Q: What are the two sequences?

A: The target is an HTH hxlR-type domain-containing protein from Myxococcales bacterium SG8_38_1: MHRRSECPIAYGLDLFGDRWSLLIVRDIALRGKHNYCEFETAGEGIATNILASRLKHLVGLRIVEKVRDPEHGSKRIYRLTQKGIDLLPVILEIIVWSAKHDPESPVSKAFLRRATRDRAGLLAEMSDAASRA

The starting nanobody is: QVQLQESGGGLVQAGGSLRLSCAASGSLSRYVALGWYRQAPGKEREFVAAILFYENDKYADSVKGRFTISRDNAKNTVYLQMNSLKPEDTAVYYCAVRSWRSAGYDYWGQGTQVTVSS

This is the structural model for those sequences.
């Protein structure tokens, strides 16, 4: 990993500051997606070669891991490592910020209410679901 | 192994309403998405509506404003309220749930027939 500075914000940007990495993390954690085909059809319009490159990048950074599908032993799925699960608070804050500033945000009112009233409980639920995946 | 049982289908006149129910044998909180699909004779199964984890409920364009998806967590039941029914809504309606661990929807109900007469 090439490190351009000691700034912690710069560290994060170097790892997941591209247009696609956090969307893959989102798809795993918040949409229950686990394989290449599902990421490809997630509606973001990501090109095939870019998606492959981003998944390899996230695996190399140990944010994502490729494991045997426990229900389909010949298949491999992607899931979050603990390092990847630690990104969920970051993603939640992006969702909340985006919902505040984008009048066309598709974030549900029920979800925003949970994020406001019980953010810690919501994060625990998201983390628990992601680690069981 | 969750079991899904749809009910509420039947014959209805155009302009009428039906409410479909999908009873799950286990807690709905185990699923990242809850949905309804339909299949008309000779056609592919198509998306109707879904409840998603953090986004607003999603609807096919053909049913927006007429159909409403909802859930009752205490009863482990998903509903589809269908108003202003049209003959083209005639289909077998399937309930489906997607787990956090699986590609695609994990479990499908057996389906319930909805027939809308003119």
């Amino acid at each position: 990993m090439h490190r351009r500075s000691e700034c912690p914000i710069a560290y994060g940007l170097d790892l997941f500051g591209d247009r696609w990495s956090l969307l893959i993390v989102r798809d795993i954690a918040l949409r229950g997606k686990h394989n290449y085909c599902e990421f490809e059809t997630a509606g973001e319009g990501i090109a095939t070669n870019i998606l492959a490159s981003r998944l390899k990048h996230l695996v190399g950074l140990r944010i994502v891991e490729k494991v045997r599908d426990p229900e389909h032993g010949s298949k491999r799925i992607y899931r979050l490592t603990q390092k990847g699960i630690d990104l969920l608070p970051v993603i939640l804050e992006i969702i909340v910020w985006s919902a505040k500033h984008d009048p066309e945000s598709p974030v549900s009112k029920a979800f925003l209410r949970r994020a406001t009233r019980d953010r810690a409980g919501l994060l625990a639920e998201m983390s628990d679901a992601a680690s069981r995946a | 192994q969750v079991q899904l049982q749809e009910s509420g289908g039947g014959l209805v006149q155009a302009g009428g309403s039906l409410r479909l129910s999908c009873a799950a044998s286990g807690s709905l909180s185990r699923y990242v998405a809850l949905g309804w699909y339909r299949q008309a004779p000779g056609k592919e199964r198509e998306f109707v509506a879904a409840i998603l984890f953090y986004e607003n409920d999603k609807y096919a364009d053909s049913v927006k404003g007429r159909f409403t998806i909802s859930r009752d967590n205490a009863k482990n039941t998903v509903y589809l309220q269908m108003n202003s029914l049209k003959p083209e809504d005639t289909a077998v309606y399937y309930c489906a749930v997607r787990s956090w661990r699986s590609a695609g929807y994990d479990y499908w109900g057996q389906g319930t027939q909805v027939t809308v007469s003119s």

Q: Where do they meet?

A: Numbering each chain sequentially, the binder's CDR2 lies against target Leu30, Ile95, Phe111 and Met126 and the loop around Pro106. CDR3 reaches target His34, Glu38, Glu71 and the C-terminal helix, while CDR1 touches Arg31. All structures and effects on binding here are computed, not measured. Each variant is compared with the incumbent, the best design so far.

Q: What does changing the binder's asparagine 56 to leucine, in CDR2, do?

A: It is predicted to impair binding greatly. Asn56 hydrogen-bonds to the backbone of target Pro106 through both main chain and side chain. Leucine lacks the polar group, which may explain why the variant cannot be placed reliably.

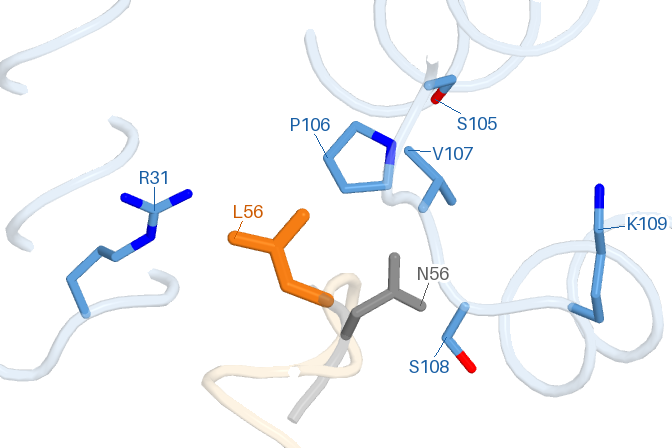
Asparagine 56 to leucine near target Pro106 and Ser108, with the old side chain gray, the new orange and target residues blue. Dashes in these pictures mark polar contacts in a single prediction; the text follows the consensus of the predictions, so the two can differ.

Q: And tryptophan 100 to tyrosine, in CDR3?

A: The variant ranks lower. Tyrosine keeps the contacts with target His34 and Ala129 and adds Ala29 and Gly32. However, binder Arg30 now approaches target Arg132, so repulsion may contribute.

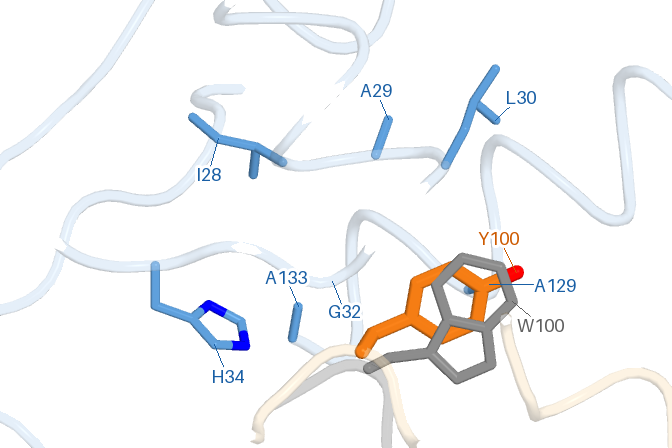
Tryptophan 100 to tyrosine near target Ala29, His34 and Ala129.

Q: What about tyrosine 54 to leucine, glutamate 55 to glycine and arginine 101 to valine?

A: This is a far poorer predicted binder, with no dependable pose. The changes remove a ring lying against target Arg26, Leu30, Ile95 and Phe111, plus Glu55's salt bridge to target Arg31 and Arg101's to target Glu71. Their effects cannot be separated.

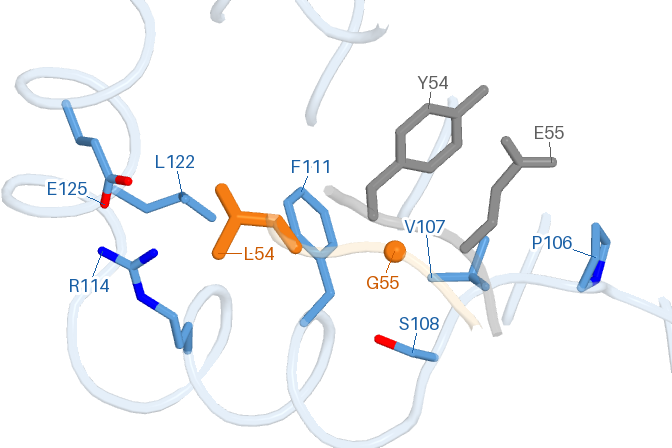
Tyrosine 54 to leucine and glutamate 55 to glycine, overlaid on the earlier pose near target Ser108 and Phe111.

Q: Tyrosine 105 to histidine, in CDR3?

A: The modelled interaction gets stronger, and this becomes the incumbent. Tyrosine makes no consistent contact, whereas histidine hydrogen-bonds to target Asp69 and His72. The smaller polar ring seems to suit this loop, although binder Trp100 loses its bond to target His34.

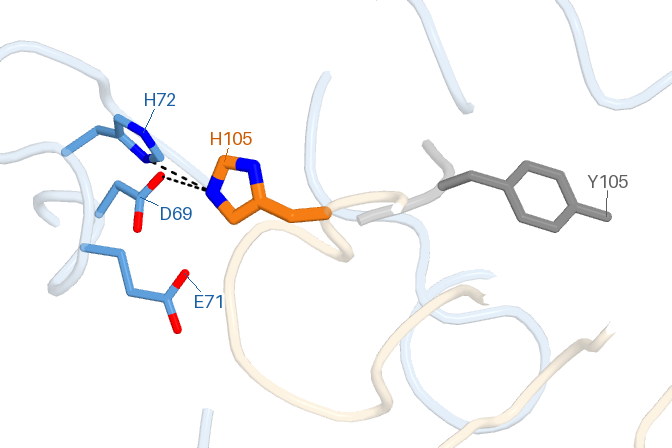
Tyrosine 105 to histidine near target Asp69, Glu71 and His72, with the old binder overlaid on the new pose.

Q: Arginine 101 to leucine, serine 102 to alanine and histidine 105 to tyrosine?

A: Together they are predicted to destabilize the complex severely, leaving its arrangement uncertain. In the incumbent, Arg101 lies near target Arg132 and Ser102 touches target Pro70 and Ala133. Giving up histidine's hydrogen bonds probably explains part of the loss.

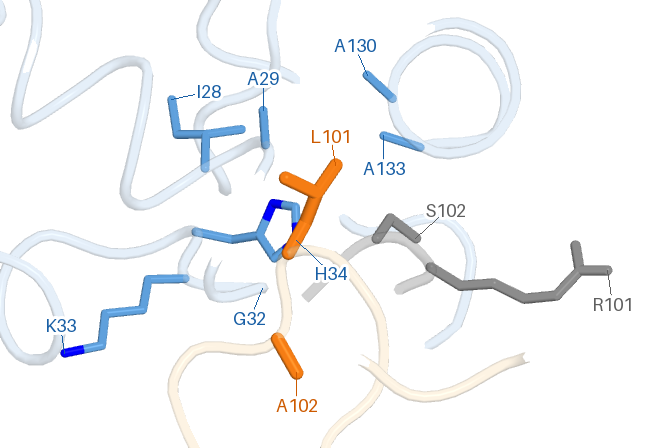
Arginine 101 to leucine and serine 102 to alanine, overlaid on the earlier pose near target His34 and Ala133.

Q: Tyrosine 54 to asparagine with tyrosine 107 to leucine?

A: The variant ranks much lower. Asn54 keeps the backbone bond to target Ser108 and touches Phe111, but loses Arg26, Leu30, Arg31 and Ile95. Binder Tyr107 only grazes target Glu71, so lost packing at 54 is the likelier cause.

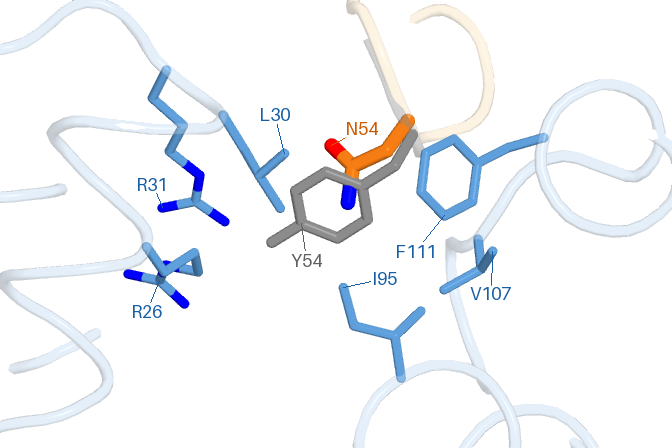
Tyrosine 54 to asparagine near target Leu30, Ile95 and Phe111.

Q: Valine 32 to tryptophan, in CDR1?

A: The modelled interaction gets much weaker. Tryptophan keeps valine's contacts with target Leu30 and Arg31, adds Gly32 and bonds to Arg31's backbone. But binder Arg98 loses its salt bridge to target Glu38 and nears target Lys33, suggesting that the bulk disturbs a useful charge pair.

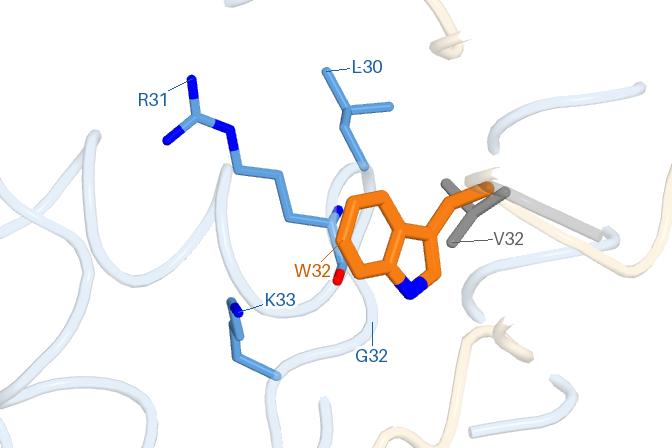
Valine 32 to tryptophan near target Leu30, Arg31 and Gly32.

Q: Phenylalanine 53 to leucine, histidine 105 to arginine and aspartate 106 to proline?

A: Predicted binding is greatly impaired, and no trustworthy pose emerges. The variant replaces both the CDR2 ring against target Leu30, Phe111 and Met126 and the hydrogen-bonding histidine. Asp106 has no regular partner, but proline could distort CDR3.

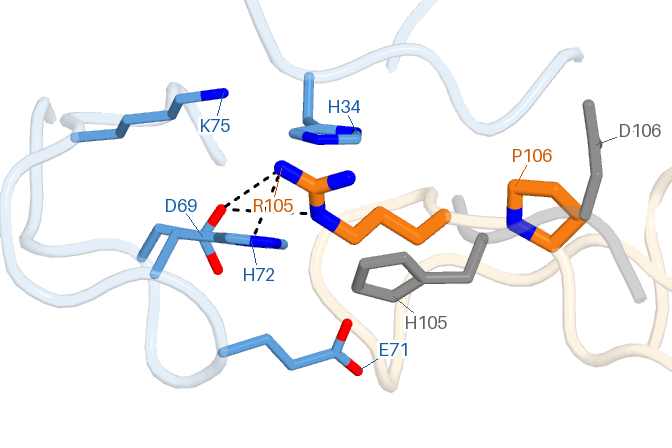
Histidine 105 to arginine and aspartate 106 to proline near target Asp69, Glu71 and His72.

Q: Phenylalanine 53 to valine with histidine 105 to tyrosine?

A: It is a much poorer predicted binder, with uncertain placement. Valine is probably too short to cover phenylalanine's hydrophobic patch, though undoing the histidine change confounds that reading.

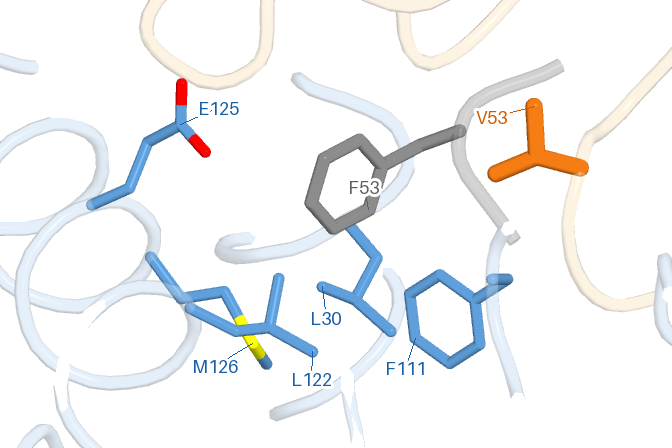
Phenylalanine 53 to valine near target Leu30, Phe111 and Met126.

Q: Arginine 101 to leucine alone?

A: It is predicted to destabilize the complex. Leucine removes a positive charge near target Arg132 and rests against target Ala133, while binder His105 gains a bond to target Glu71. These contacts do not explain the decline.

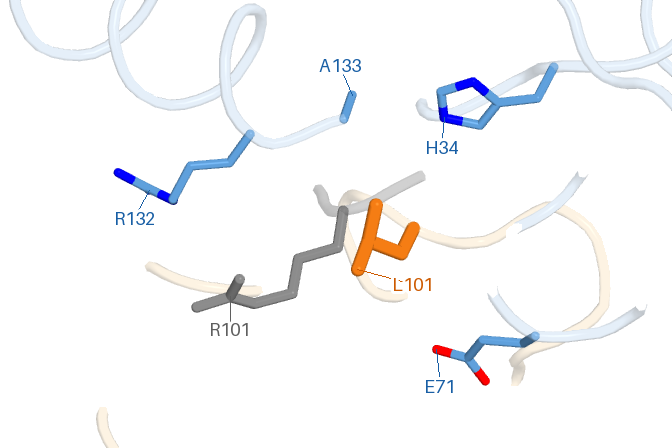
Arginine 101 to leucine near target Arg132 and Ala133.

Q: Serine 99 to arginine with tyrosine 107 to tryptophan, both in CDR3?

A: The variant ranks lower. Neither larger side chain finds a new partner: Arg99, like serine, only brushes target Gly32, and Trp107 makes no lasting contact. Binder Tyr54 loses touch with target Arg26, but other contacts appear, so the cause is unclear.

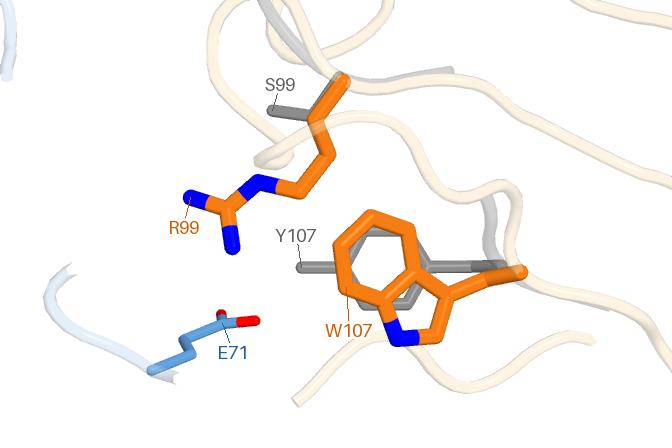
Serine 99 to arginine and tyrosine 107 to tryptophan, with target Glu71.

Q: Phenylalanine 53 to tyrosine with serine 102 to asparagine?

A: The pair is predicted to improve binding, and both are carried forward. Tyr53 keeps the hydrophobic packing and adds a hydrogen bond to target Glu125. Asn102 trades target Pro70 and Ala133 for a bond to Glu71. Each offers a donor to an acidic residue, so either could be responsible.

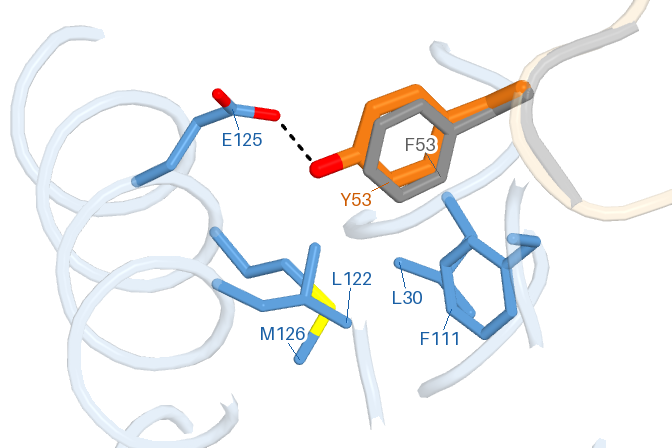
Phenylalanine 53 to tyrosine near target Phe111, Glu125 and Met126.

Q: Tyrosine 53 to asparagine, arginine 101 to threonine and tyrosine 107 to glutamine?

A: The variant ranks far lower and has no reliable pose. Asparagine presumably cannot span target Leu30, Phe111, Glu125 and Met126 as tyrosine does. Replacing Arg101, which touches target Arg132, or the peripheral Tyr107 may also matter.

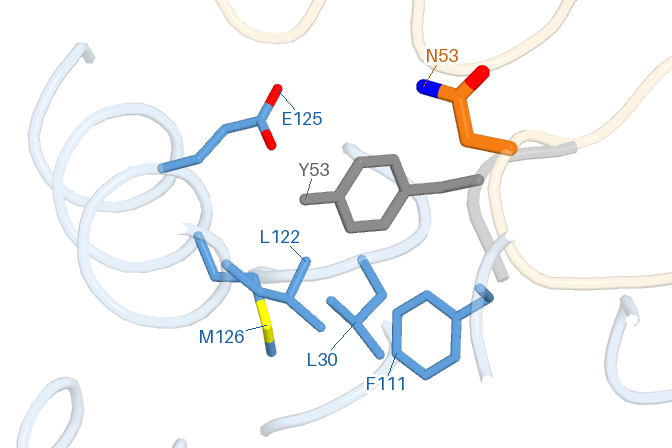
Tyrosine 53 to asparagine near target Leu30, Phe111 and Glu125.

Q: Tyrosine 54 to phenylalanine?

A: Predicted binding is essentially unchanged, and the incumbent stays. Phenylalanine keeps the same packing and the backbone bond to target Ser108, so the hydroxyl appears dispensable. Binder Asn102 loses contact with target Glu71 at no evident cost.

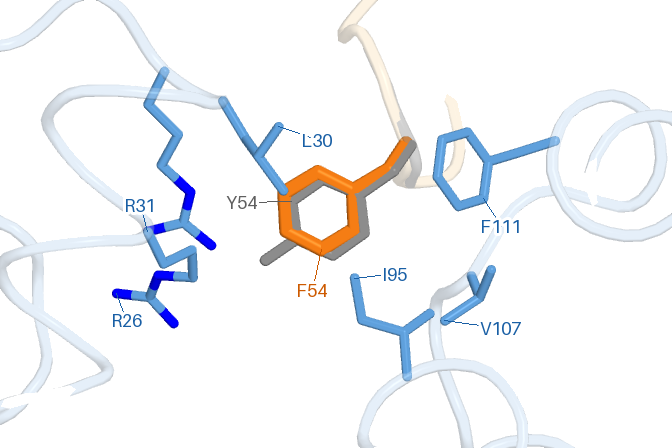
Tyrosine 54 to phenylalanine near target Arg26, Leu30, Ile95 and Phe111.

Q: Tyrosine 54 to glutamine with alanine 103 to lysine?

A: The modelled interaction gets far weaker, and the pose is doubtful. Glutamine puts a flexible amide on a largely hydrophobic surface, while lysine may crowd alanine's place against target His34 and Ile77.

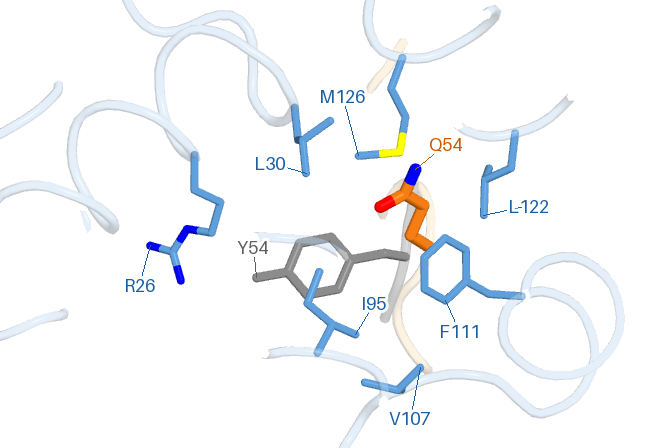
Tyrosine 54 to glutamine near target Leu30, Ile95 and Phe111.

Q: Tyrosine 54 to glutamine with asparagine 102 to tryptophan?

A: This is a far poorer predicted binder, again without a credible pose. Losing the ring at 54 is a plausible shared cause, but tryptophan also replaces the amide bonded to target Glu71.

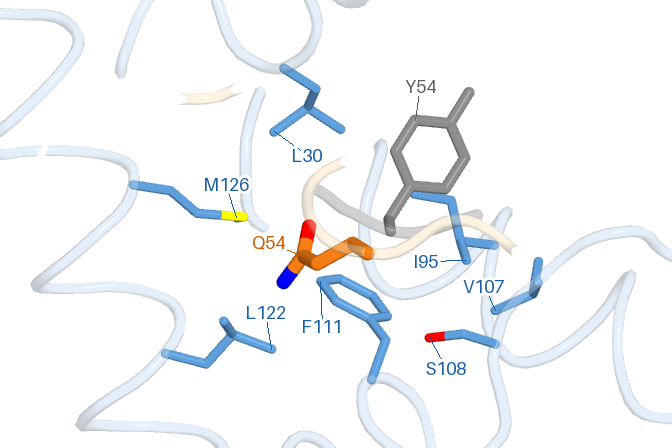
Tyrosine 54 to glutamine, overlaid on the earlier pose near target Leu30, Ile95 and Phe111.

Q: Arginine 30 to glycine, tyrosine 54 to phenylalanine and alanine 103 to glycine?

A: The variant is predicted to stabilize the complex and becomes the incumbent. Phe54 keeps its contacts and is neutral alone, which points to the glycines or the combination. CDR1 position 30 has no steady partner either way, and Gly103 only skims target His34, Pro70, Ile77 and Ala133. The contacts leave the gain unexplained.

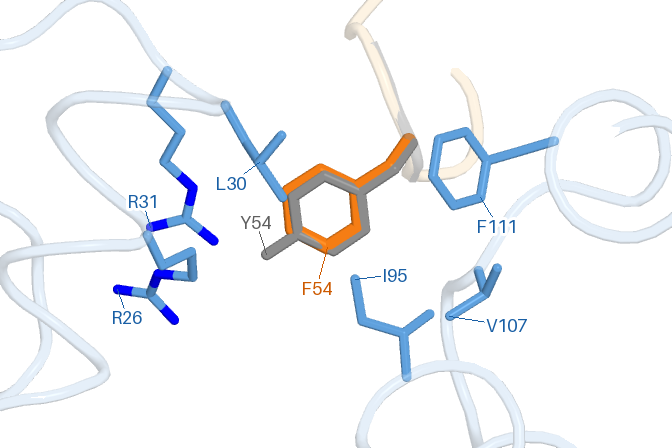
Tyrosine 54 to phenylalanine near target Arg26, Leu30, Ile95 and Phe111.

Q: Which design is best overall?

A: That last variant, which ranks far above the start and has a confidently modelled interface. It carries Gly30, Tyr53, Phe54, Asn102, Gly103 and His105: QVQLQESGGGLVQAGGSLRLSCAASGSLSGYVALGWYRQAPGKEREFVAAILYFENDKYADSVKGRFTISRDNAKNTVYLQMNSLKPEDTAVYYCAVRSWRNGGHDYWGQGTQVTVSS

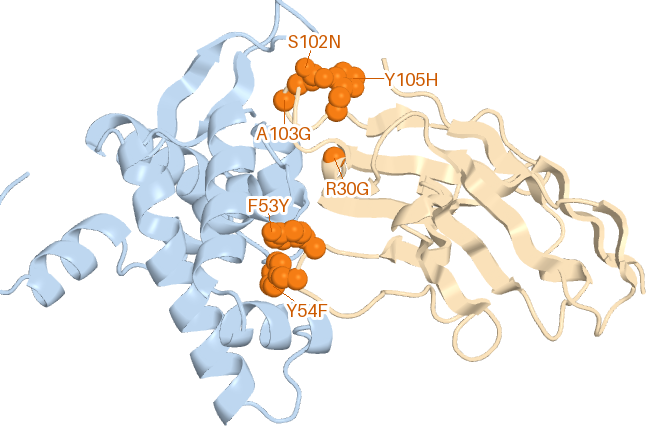
The final complex, with the target pale blue, the binder pale orange and side chains that differ from the start as orange spheres.

Q: What does this target want from a binder?

A: The predictions favor aromatic rings at binder positions 53 and 54, covering the target's patch of Leu30, Ile95, Phe111 and Met126, with Tyr53 also reaching Glu125. Around them, they favor Asn56 against the target's Pro106 backbone, and salt bridges from Glu55 to target Arg31 and from Arg98 to target Glu38. In CDR3 they prefer Trp100, Arg101 and compact polar residues, His105 and possibly Asn102, facing the target's Asp69 to His72 loop.

They disfavor bulk at binder position 32 and leucine at 56 or 101. Every variant lacking a ring at 53 or 54 also ranks far lower, though each carries other changes. Extra contacts alone do not ensure better predicted binding, especially when an existing salt bridge is lost.